Researcher: The target is a bacterial phage gp6-like head-tail connector protein: MDRRRCGGVPVSYVELPIVRAWLRVIGTADDVLIQRLIDQAEDEAMRFLNRTMPPTLPLEYPSECQSSEEIPSSDDPVAPSFEKAVCILVQAAYEQPDPDKAAKMRDNAFAVLWPYRAQIGV

The starting design is a 91-residue minibinder: SLRRLERRLERIARRIERRFGEDVADLVRAAFRSMPGHARRMVEFAEAVANDDERRARRLIRRAERAGLSYLARLMNLILDTMRRVKAARQ

Predicted structure:
């Protein structure tokens, strides 16, 4: 069971500092808002993918003995495409562009996610 | 050992925080957690950032790119971009 905490230290698959860097935001004043938007974007992305877990497992590989024992680049906690899609969805909500622009951004985010739907159903 | 890498990363992140602020330090911490399989590479990169050694930082990015670690290289570029923006804001 995933336990998310309000109060600025939430657990999400795409981490807040990474999204903040994507948005080019400096400072922590908007952290609560941005985290809420991340949570919404991840939920929306998961529904689109029809999955219960993102394409990766960030907390399933504890750093027990050696980091070299873990699989290199392809064992990323979150697939880069999933991160990109989440960042786009958060950007659309955070910047509040015109409804047409927001819809296009959402379409682009889902286009980025589309191959991951086919990845499971070979 | 990985415990040692975590402690070293945290010391480096505190140095980065004092020099460049919480934004850069938190990003470095998040990047480290995002790629536990590349902890050593991230510690080396973080040390270059803490020393304000952009030349070494860029070499490490190119090394990651040549190794096919495009996601790691992307996180490293985000860190440098954030650092540059923080430095520019202080001018």
């Amino acid at each position: 069971m995933d336990r998310r905490r309000c109060g600025g230290v939430p657990v999400s698959y795409v981490e807040l500092p990474i999204v903040r860097a994507w948005l080019r935001v400096i400072g922590t004043a908007d952290d609560v808002l941005i985290q809420r938007l991340i949570d919404q974007a991840e939920d929306e992305a998961m529904r689109f993918l029809n999955r219960t877990m993102p394409p990766t497992l960030p907390l399933e590989y504890p750093s027990e003995c050696q980091s070299s024992e873990e699989i290199p680049s392809s064992d990323d906690p979150v697939a880069p495409s999933f991160e990109k899609a989440v960042c786009i969805l958060v950007q659309a909500a955070y910047e509040q562009p015109d409804p047409d622009k927001a819809a296009k951004m959402r379409d682009n985010a889902f286009a980025v996610l589309w191959p991951y739907r086919a990845q499971i159903g070979v | 050992s990985l415990r040692r890498l975590e402690r070293r990363l945290e010391r480096i992140a505190r140095r980065i925080e004092r020099r460049f602020g919480e934004d850069v330090a938190d990003l470095v911490r998040a990047a480290f957690r995002s790629m536990p399989g590349h902890a050593r590479r991230m510690v080396e990169f973080a040390e270059a950032v803490a020393n304000d050694d952009e030349r070494r930082a860029r070499r490490l990015i190119r090394r990651a790119e040549r190794a096919g670690l495009s996601y790691l290289a992307r996180l490293m570029n985000l860190i440098l971009d954030t650092m540059r923006r923080v430095k520019a804001a202080r001018q």

How does it sit on the target?

Modeller: Mainly through two helices. Every structure and outcome here comes from prediction, not experiment. On binder helix 2, D26, L27 and A30 cover a patch formed by target P17, I18 and A21, flanked by salt bridges from D23 to target R20 and from R33 to target E15. Binder P36, in a loop, rests on target P77. Along binder helix 5, Y71, R74, L75, L78 and R85 span a surface running from target P80 and E83, across I18, A21 and W22, to R24. This design is the first parent sequence, meaning the best so far, against which each trial is compared.

Researcher: What happens in the trial D23L+A30K+G37Y?

Modeller: Binder D23 pairs with target R20, touches I26 and hydrogen-bonds to the G27 backbone. A30 lies against target E15, P17 and I18, while G37 has no stable contact. The swaps are computed to be unfavorable, and no reliable pose emerges. Leucine cannot make aspartate's polar bonds, and lysine may crowd alanine's spot.

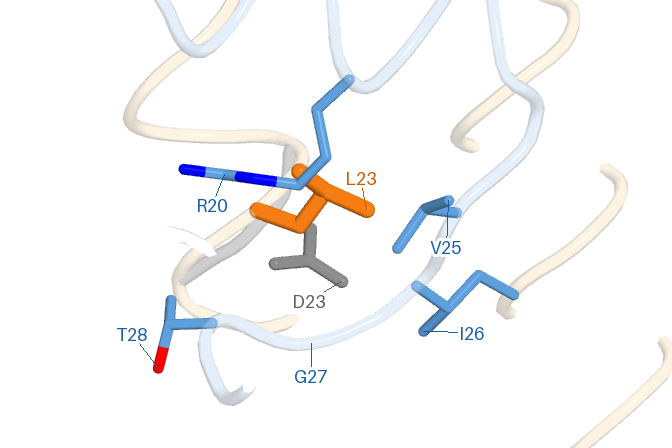
D23L overlaid on the parent pose near target R20, I26 and G27, with the old side chain gray, the new one orange and target residues blue. Only one of the repeated predictions is pictured each time, with dashes for its possible hydrogen bonds; the discussion ignores those that don't recur across predictions.

Researcher: And D23W+D26Y+V86K?

Modeller: Besides D23 with its polar bonds, this changes D26, which rests on target P17, and V86, which grazes target I26. Predicted affinity is lower, and the binder's placement is uncertain. Losing D23 again may matter, though the other swaps could contribute.

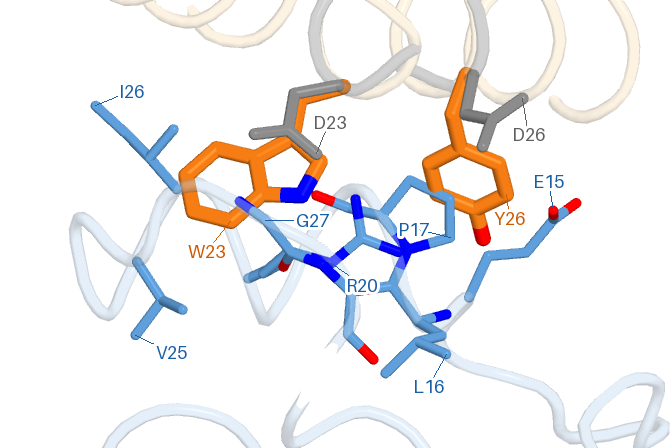
D23W+D26Y overlaid on the parent pose near target P17, R20 and I26.

Researcher: What about S34N+A89M?

Modeller: Binder S34 only brushes target E15, I18 and P77, and A89 has no lasting contact. The pair is predicted to stabilize the complex greatly, and the variant becomes the parent sequence. The pose shifts, N34 hydrogen-bonds to target E15, and M89 reaches target I26. Methionine plausibly buries a nonpolar surface beyond alanine's reach, but either swap could drive the gain.

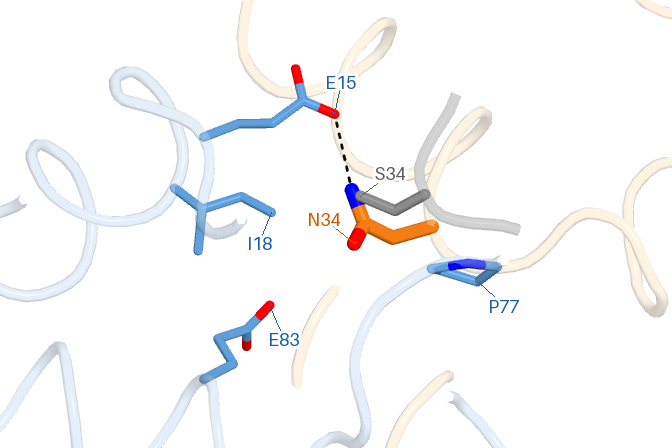
S34N among target E15, I18, P77 and E83.

Researcher: How does L27V+N34S+R74M fare?

Modeller: In the shifted pose, L27 lies on target I18 and A21, N34 bonds to target E15, and R74 leans on target W22. Predicted affinity is much higher, so all three swaps carry forward. V27 covers target P17 and A21, the restored serine hydrogen-bonds to target E83, and M74 stays on target W22. Methionine may cover that ring without the cost of partly burying a charge, although its effect is not isolated.

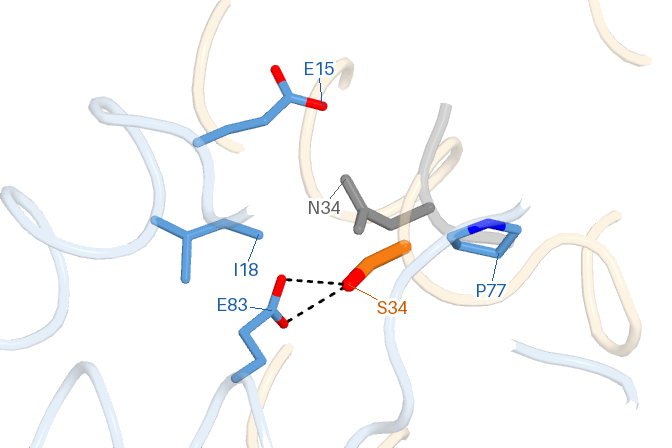
N34S among target E15, I18, P77 and E83.

Researcher: What does A30L+L75A+M89L do?

Modeller: Binder A30 sits against target E15, P17 and I18, L75 skims target I18 and E83, and M89 covers target I26. The combination is computed to be strongly unfavorable, leaving no dependable pose. Position 30 may lack room for leucine, while the other swaps shorten side chains facing the target.

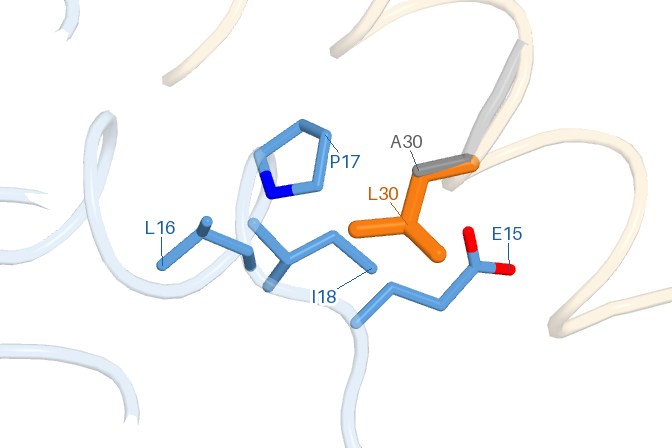
A30L overlaid on the parent pose near target E15, P17 and I18.

Researcher: And R33K+M89F?

Modeller: R33 forms the salt bridge to target E15, and M89 meets target I26. Predicted affinity is much lower. Yet K33 and F89 keep those same partners, so the contacts do not explain the drop.

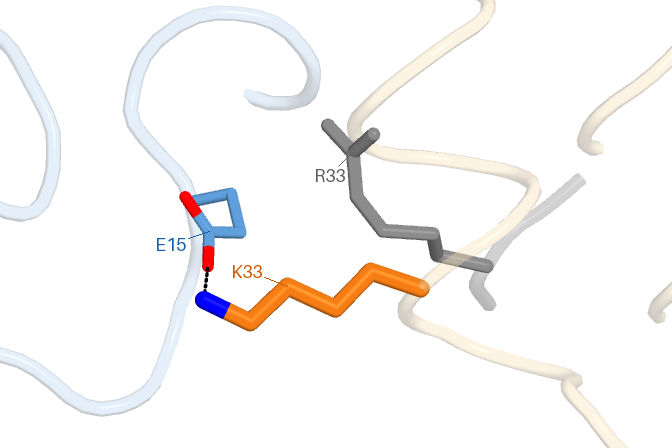
R33K beside target E15.

Researcher: What comes of R33H+Y71L+T82I?

Modeller: R33 pairs with target E15, Y71 lies on target P80 and hydrogen-bonds to E83, and T82 grazes target A21 and I26. These swaps are predicted to destabilize the complex severely, and the binder finds no convincing placement. Histidine, shorter and mostly neutral, probably pairs poorly with glutamate, and leucine lacks tyrosine's ring and hydroxyl.

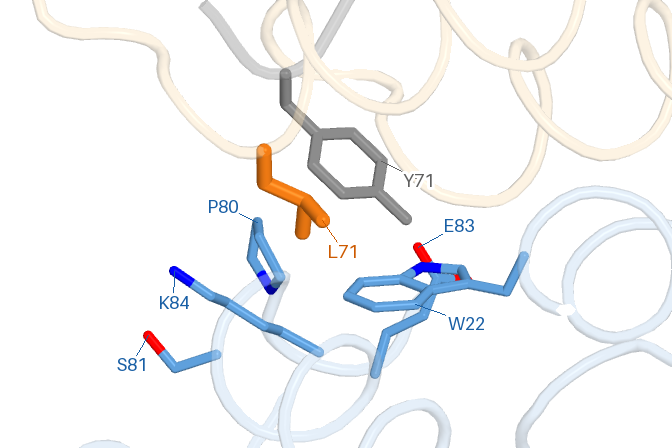
Y71L near target P80, S81, E83 and K84.

Researcher: How about S34N+Y71F?

Modeller: Both binder residues hydrogen-bond to target E83, and Y71 also covers target P80. The trial is computed to be highly unfavorable. N34 keeps its bond, whereas F71 retains only the packing. The missing hydroxyl may matter in this parent sequence, or asparagine may fit less comfortably than serine.

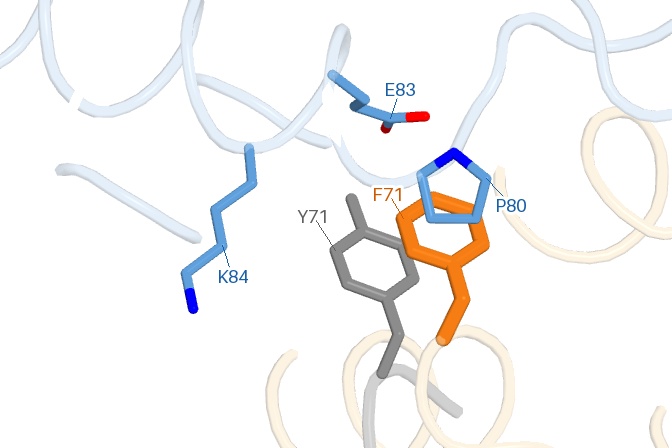
Y71F beside target P80, E83 and K84.

Researcher: What happens with E22S+M35Q+L75Y?

Modeller: Binder E22 and M35 make no stable contact, and L75 only skims target I18 and E83. The swaps are computed to be favorable and join the parent sequence. Y75 nestles against target I18, P80 and E83, hydrogen-bonding to that glutamate. Q35 brushes target P80, and S22 stays clear. Y71 leaves target E83 for S81 and K84, M74 also gains target K84, and A30 loses target P17. Tyrosine's combination of bulk and a polar tip seems the likeliest cause, though it is not tested alone.

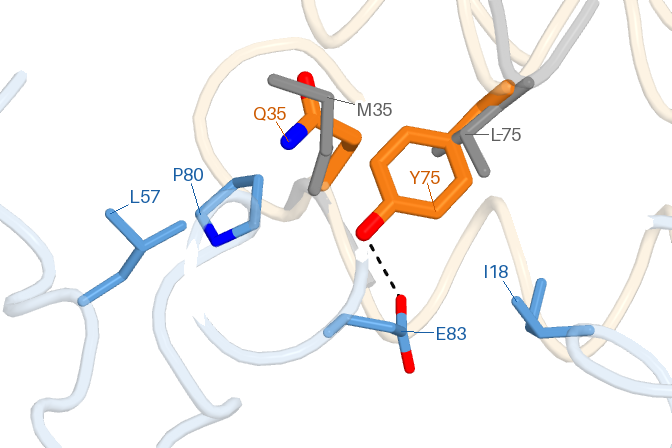
L75Y+M35Q among target I18, L57, P80 and E83.

Researcher: And A31E+M89G?

Modeller: A31 lightly touches target I18, and M89 rests on target I26. Predicted affinity is far lower, with no trustworthy pose. Glutamate probably puts a charge beside a nonpolar patch, while glycine removes a side chain and may loosen the helix.

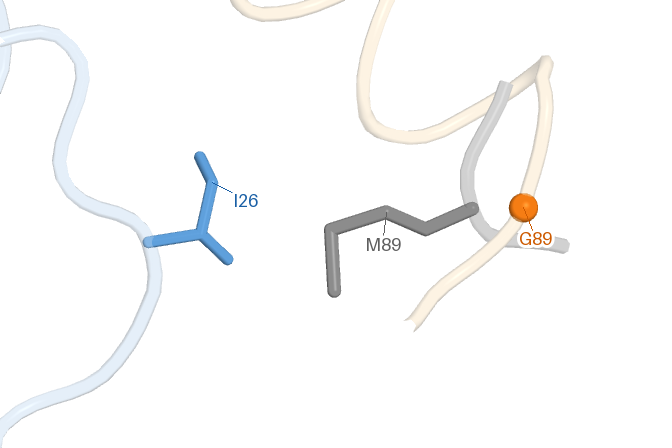
M89G overlaid on the parent pose beside target I26.

Researcher: How does Q35H+Y71F+L78V compare?

Modeller: Q35 brushes target P80, Y71 covers target P80, S81 and K84, and L78 lies across target A21 and W22. The set is predicted to destabilize the complex substantially. H35 grazes target Y61 and P80, and F71 keeps tyrosine's partners, but V78 loses target W22 and Y75 loses target P80. That thinner packing may outweigh a new salt bridge from binder D81 to target R24.

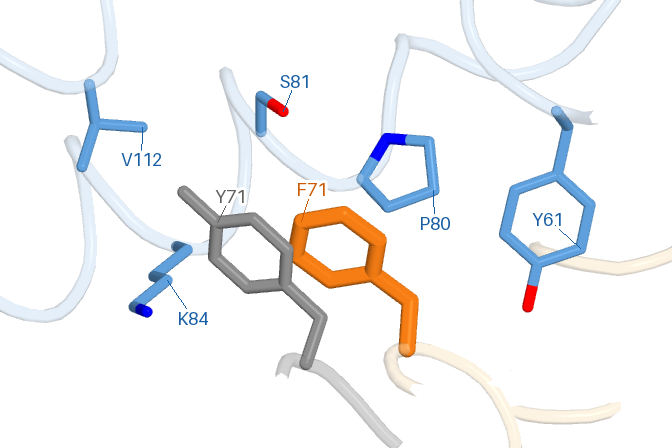
Y71F near target Y61, P80, S81 and K84.

Researcher: What about D23R+Q35L?

Modeller: D23 now touches target I26 and bonds to the G27 backbone, while Q35 skims target P80. This pair is computed to be very unfavorable. R23 bonds to the backbone of target I26 but presses against target R20, suggesting repulsion between positive charges. L35 still only skims target P80. Binder D81 pairs with target R24, but M74, Y75 and V86 lose target K84, P80 and I26, respectively.

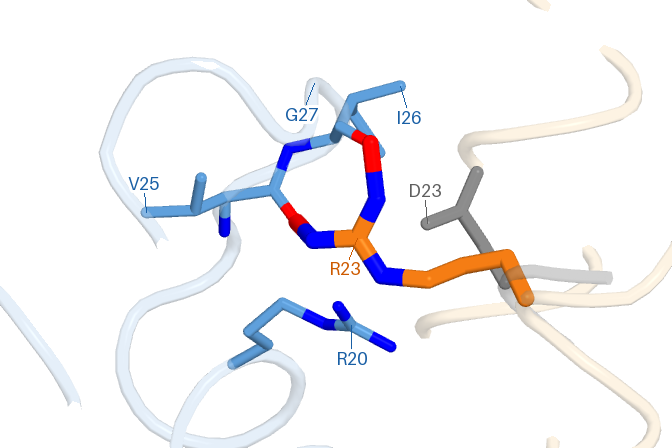
D23R near target R20, I26 and G27.

Researcher: What does V27R+M74Q give?

Modeller: V27 sits on target P17 and A21, and M74 on target W22 and K84. Much lower affinity is predicted, and the pose is unresolved. Both swaps put polar groups where nonpolar side chains had packed, which probably makes those spots costly to bury.

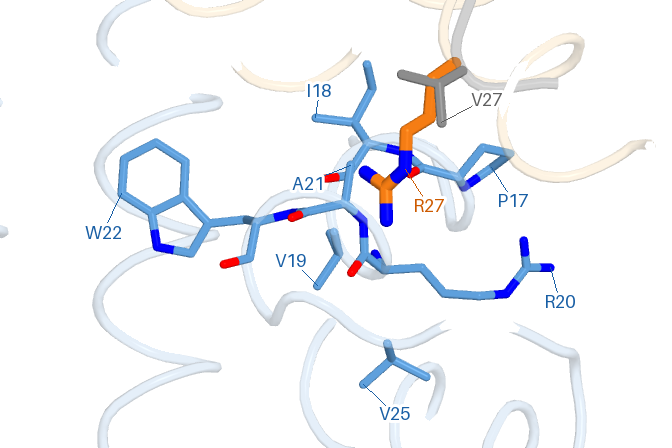
V27R overlaid on the parent pose near target P17, I18, R20 and A21.

Researcher: And D23N+T82L?

Modeller: D23 holds the target loop at I26 and G27, and T82 just reaches target A21 and I26. The swaps are predicted to destabilize the complex. N23 hydrogen-bonds to target R20 instead, L82 gains target I26 as R85 loses it, and D81 pairs with target R24. These contacts may not repay the lost backbone bond.

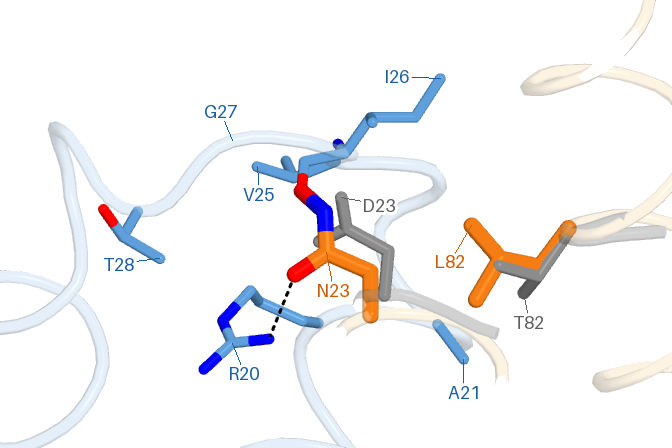
D23N+T82L near target R20, A21, I26 and G27.

Researcher: How does G37M+Y71L+L78W fare?

Modeller: G37 has no steady partner, Y71 spans target P80, S81 and K84, and L78 meets target A21 and W22. Predicted affinity is far lower. M37 reaches target L57 and W78 adds target I18, but L71 keeps only target P80. M74 loses target W22 and K84, and Y75 loses target P80. Tryptophan may displace its neighbors, and leucine seems a poor substitute for the ring at 71.

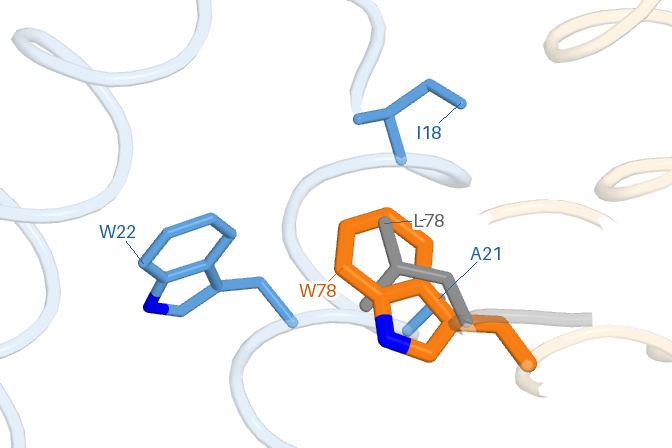
L78W against target I18, A21 and W22.

Researcher: What happens with G37F+R85E?

Modeller: G37 is unengaged, and R85 lies on target R24 and I26, close to the former's like charge. Predicted affinity is essentially unchanged, so the parent sequence stays. F37 meets target L57 and P58, P36 gains target L57, and both E85 and D81 form salt bridges with target R24. The added contacts bring no clear gain, perhaps because water competes for these charges.

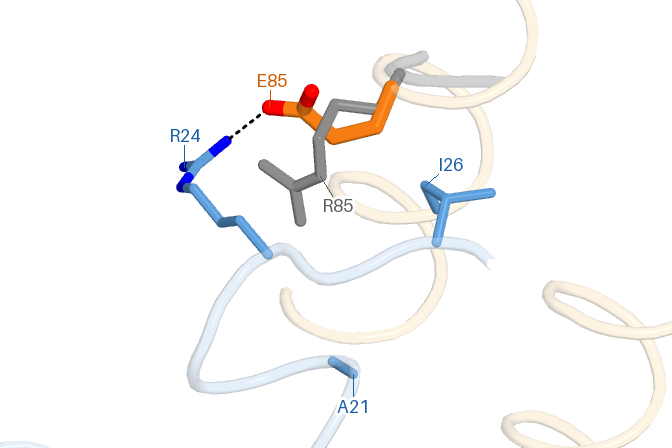
R85E beside target A21, R24 and I26.

Researcher: And A31I+Y75V+L78F?

Modeller: A31 grazes target I18, Y75 fits against target I18 and P80 while bonding to E83, and L78 covers target A21 and W22. The trial is computed to be strongly unfavorable and yields no credible pose. Valine cannot supply tyrosine's reach or hydrogen bond, and the two larger residues may crowd the interface.

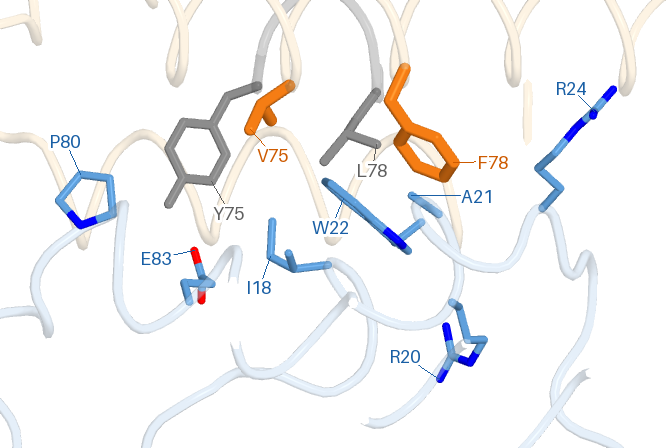
L78F+Y75V overlaid on the parent pose near target I18, A21, W22, P80 and E83.

Researcher: Which design ranks best overall?

Modeller: The one carrying E22S+L27V+M35Q+R74M+L75Y+A89M. Its predicted affinity is much higher than the starting design's, and its interface is modelled with confidence. Its sequence is: SLRRLERRLERIARRIERRFGSDVADVVRAAFRSQPGHARRMVEFAEAVANDDERRARRLIRRAERAGLSYLAMYMNLILDTMRRVKAMRQ

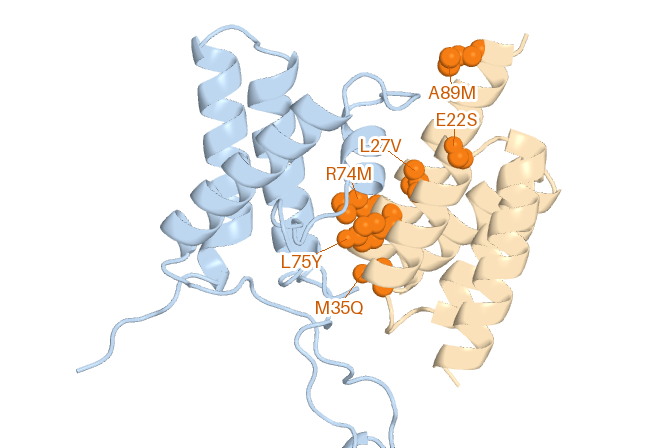
The whole final complex, with the target pale blue, the binder pale orange and side chains that differ from the start as orange spheres.

Researcher: What does this target want from a binder?

Modeller: The predictions favor a nonpolar center of modestly sized side chains: binder V27, A30, M74 and L78 over target P17, I18, A21 and W22. Beside it they favor tyrosines at binder 71 and 75 around target P80, with Y75 and S34 hydrogen-bonding to target E83. At the edges they favor binder R33 for target E15, D23 for the backbone of target G27, and a flexible methionine at 89 for target I26.

Because the swaps come in groups, each preference is an inference. With that caution, the predictions argue against charges at binder 27, 30 and 31, extra bulk at 30, resizing L78, replacing either tyrosine, and a positive residue facing target R20. Extra contacts with target L57 and R24 show no clear benefit, so the predictions favor preserving the central fit over extending the rim.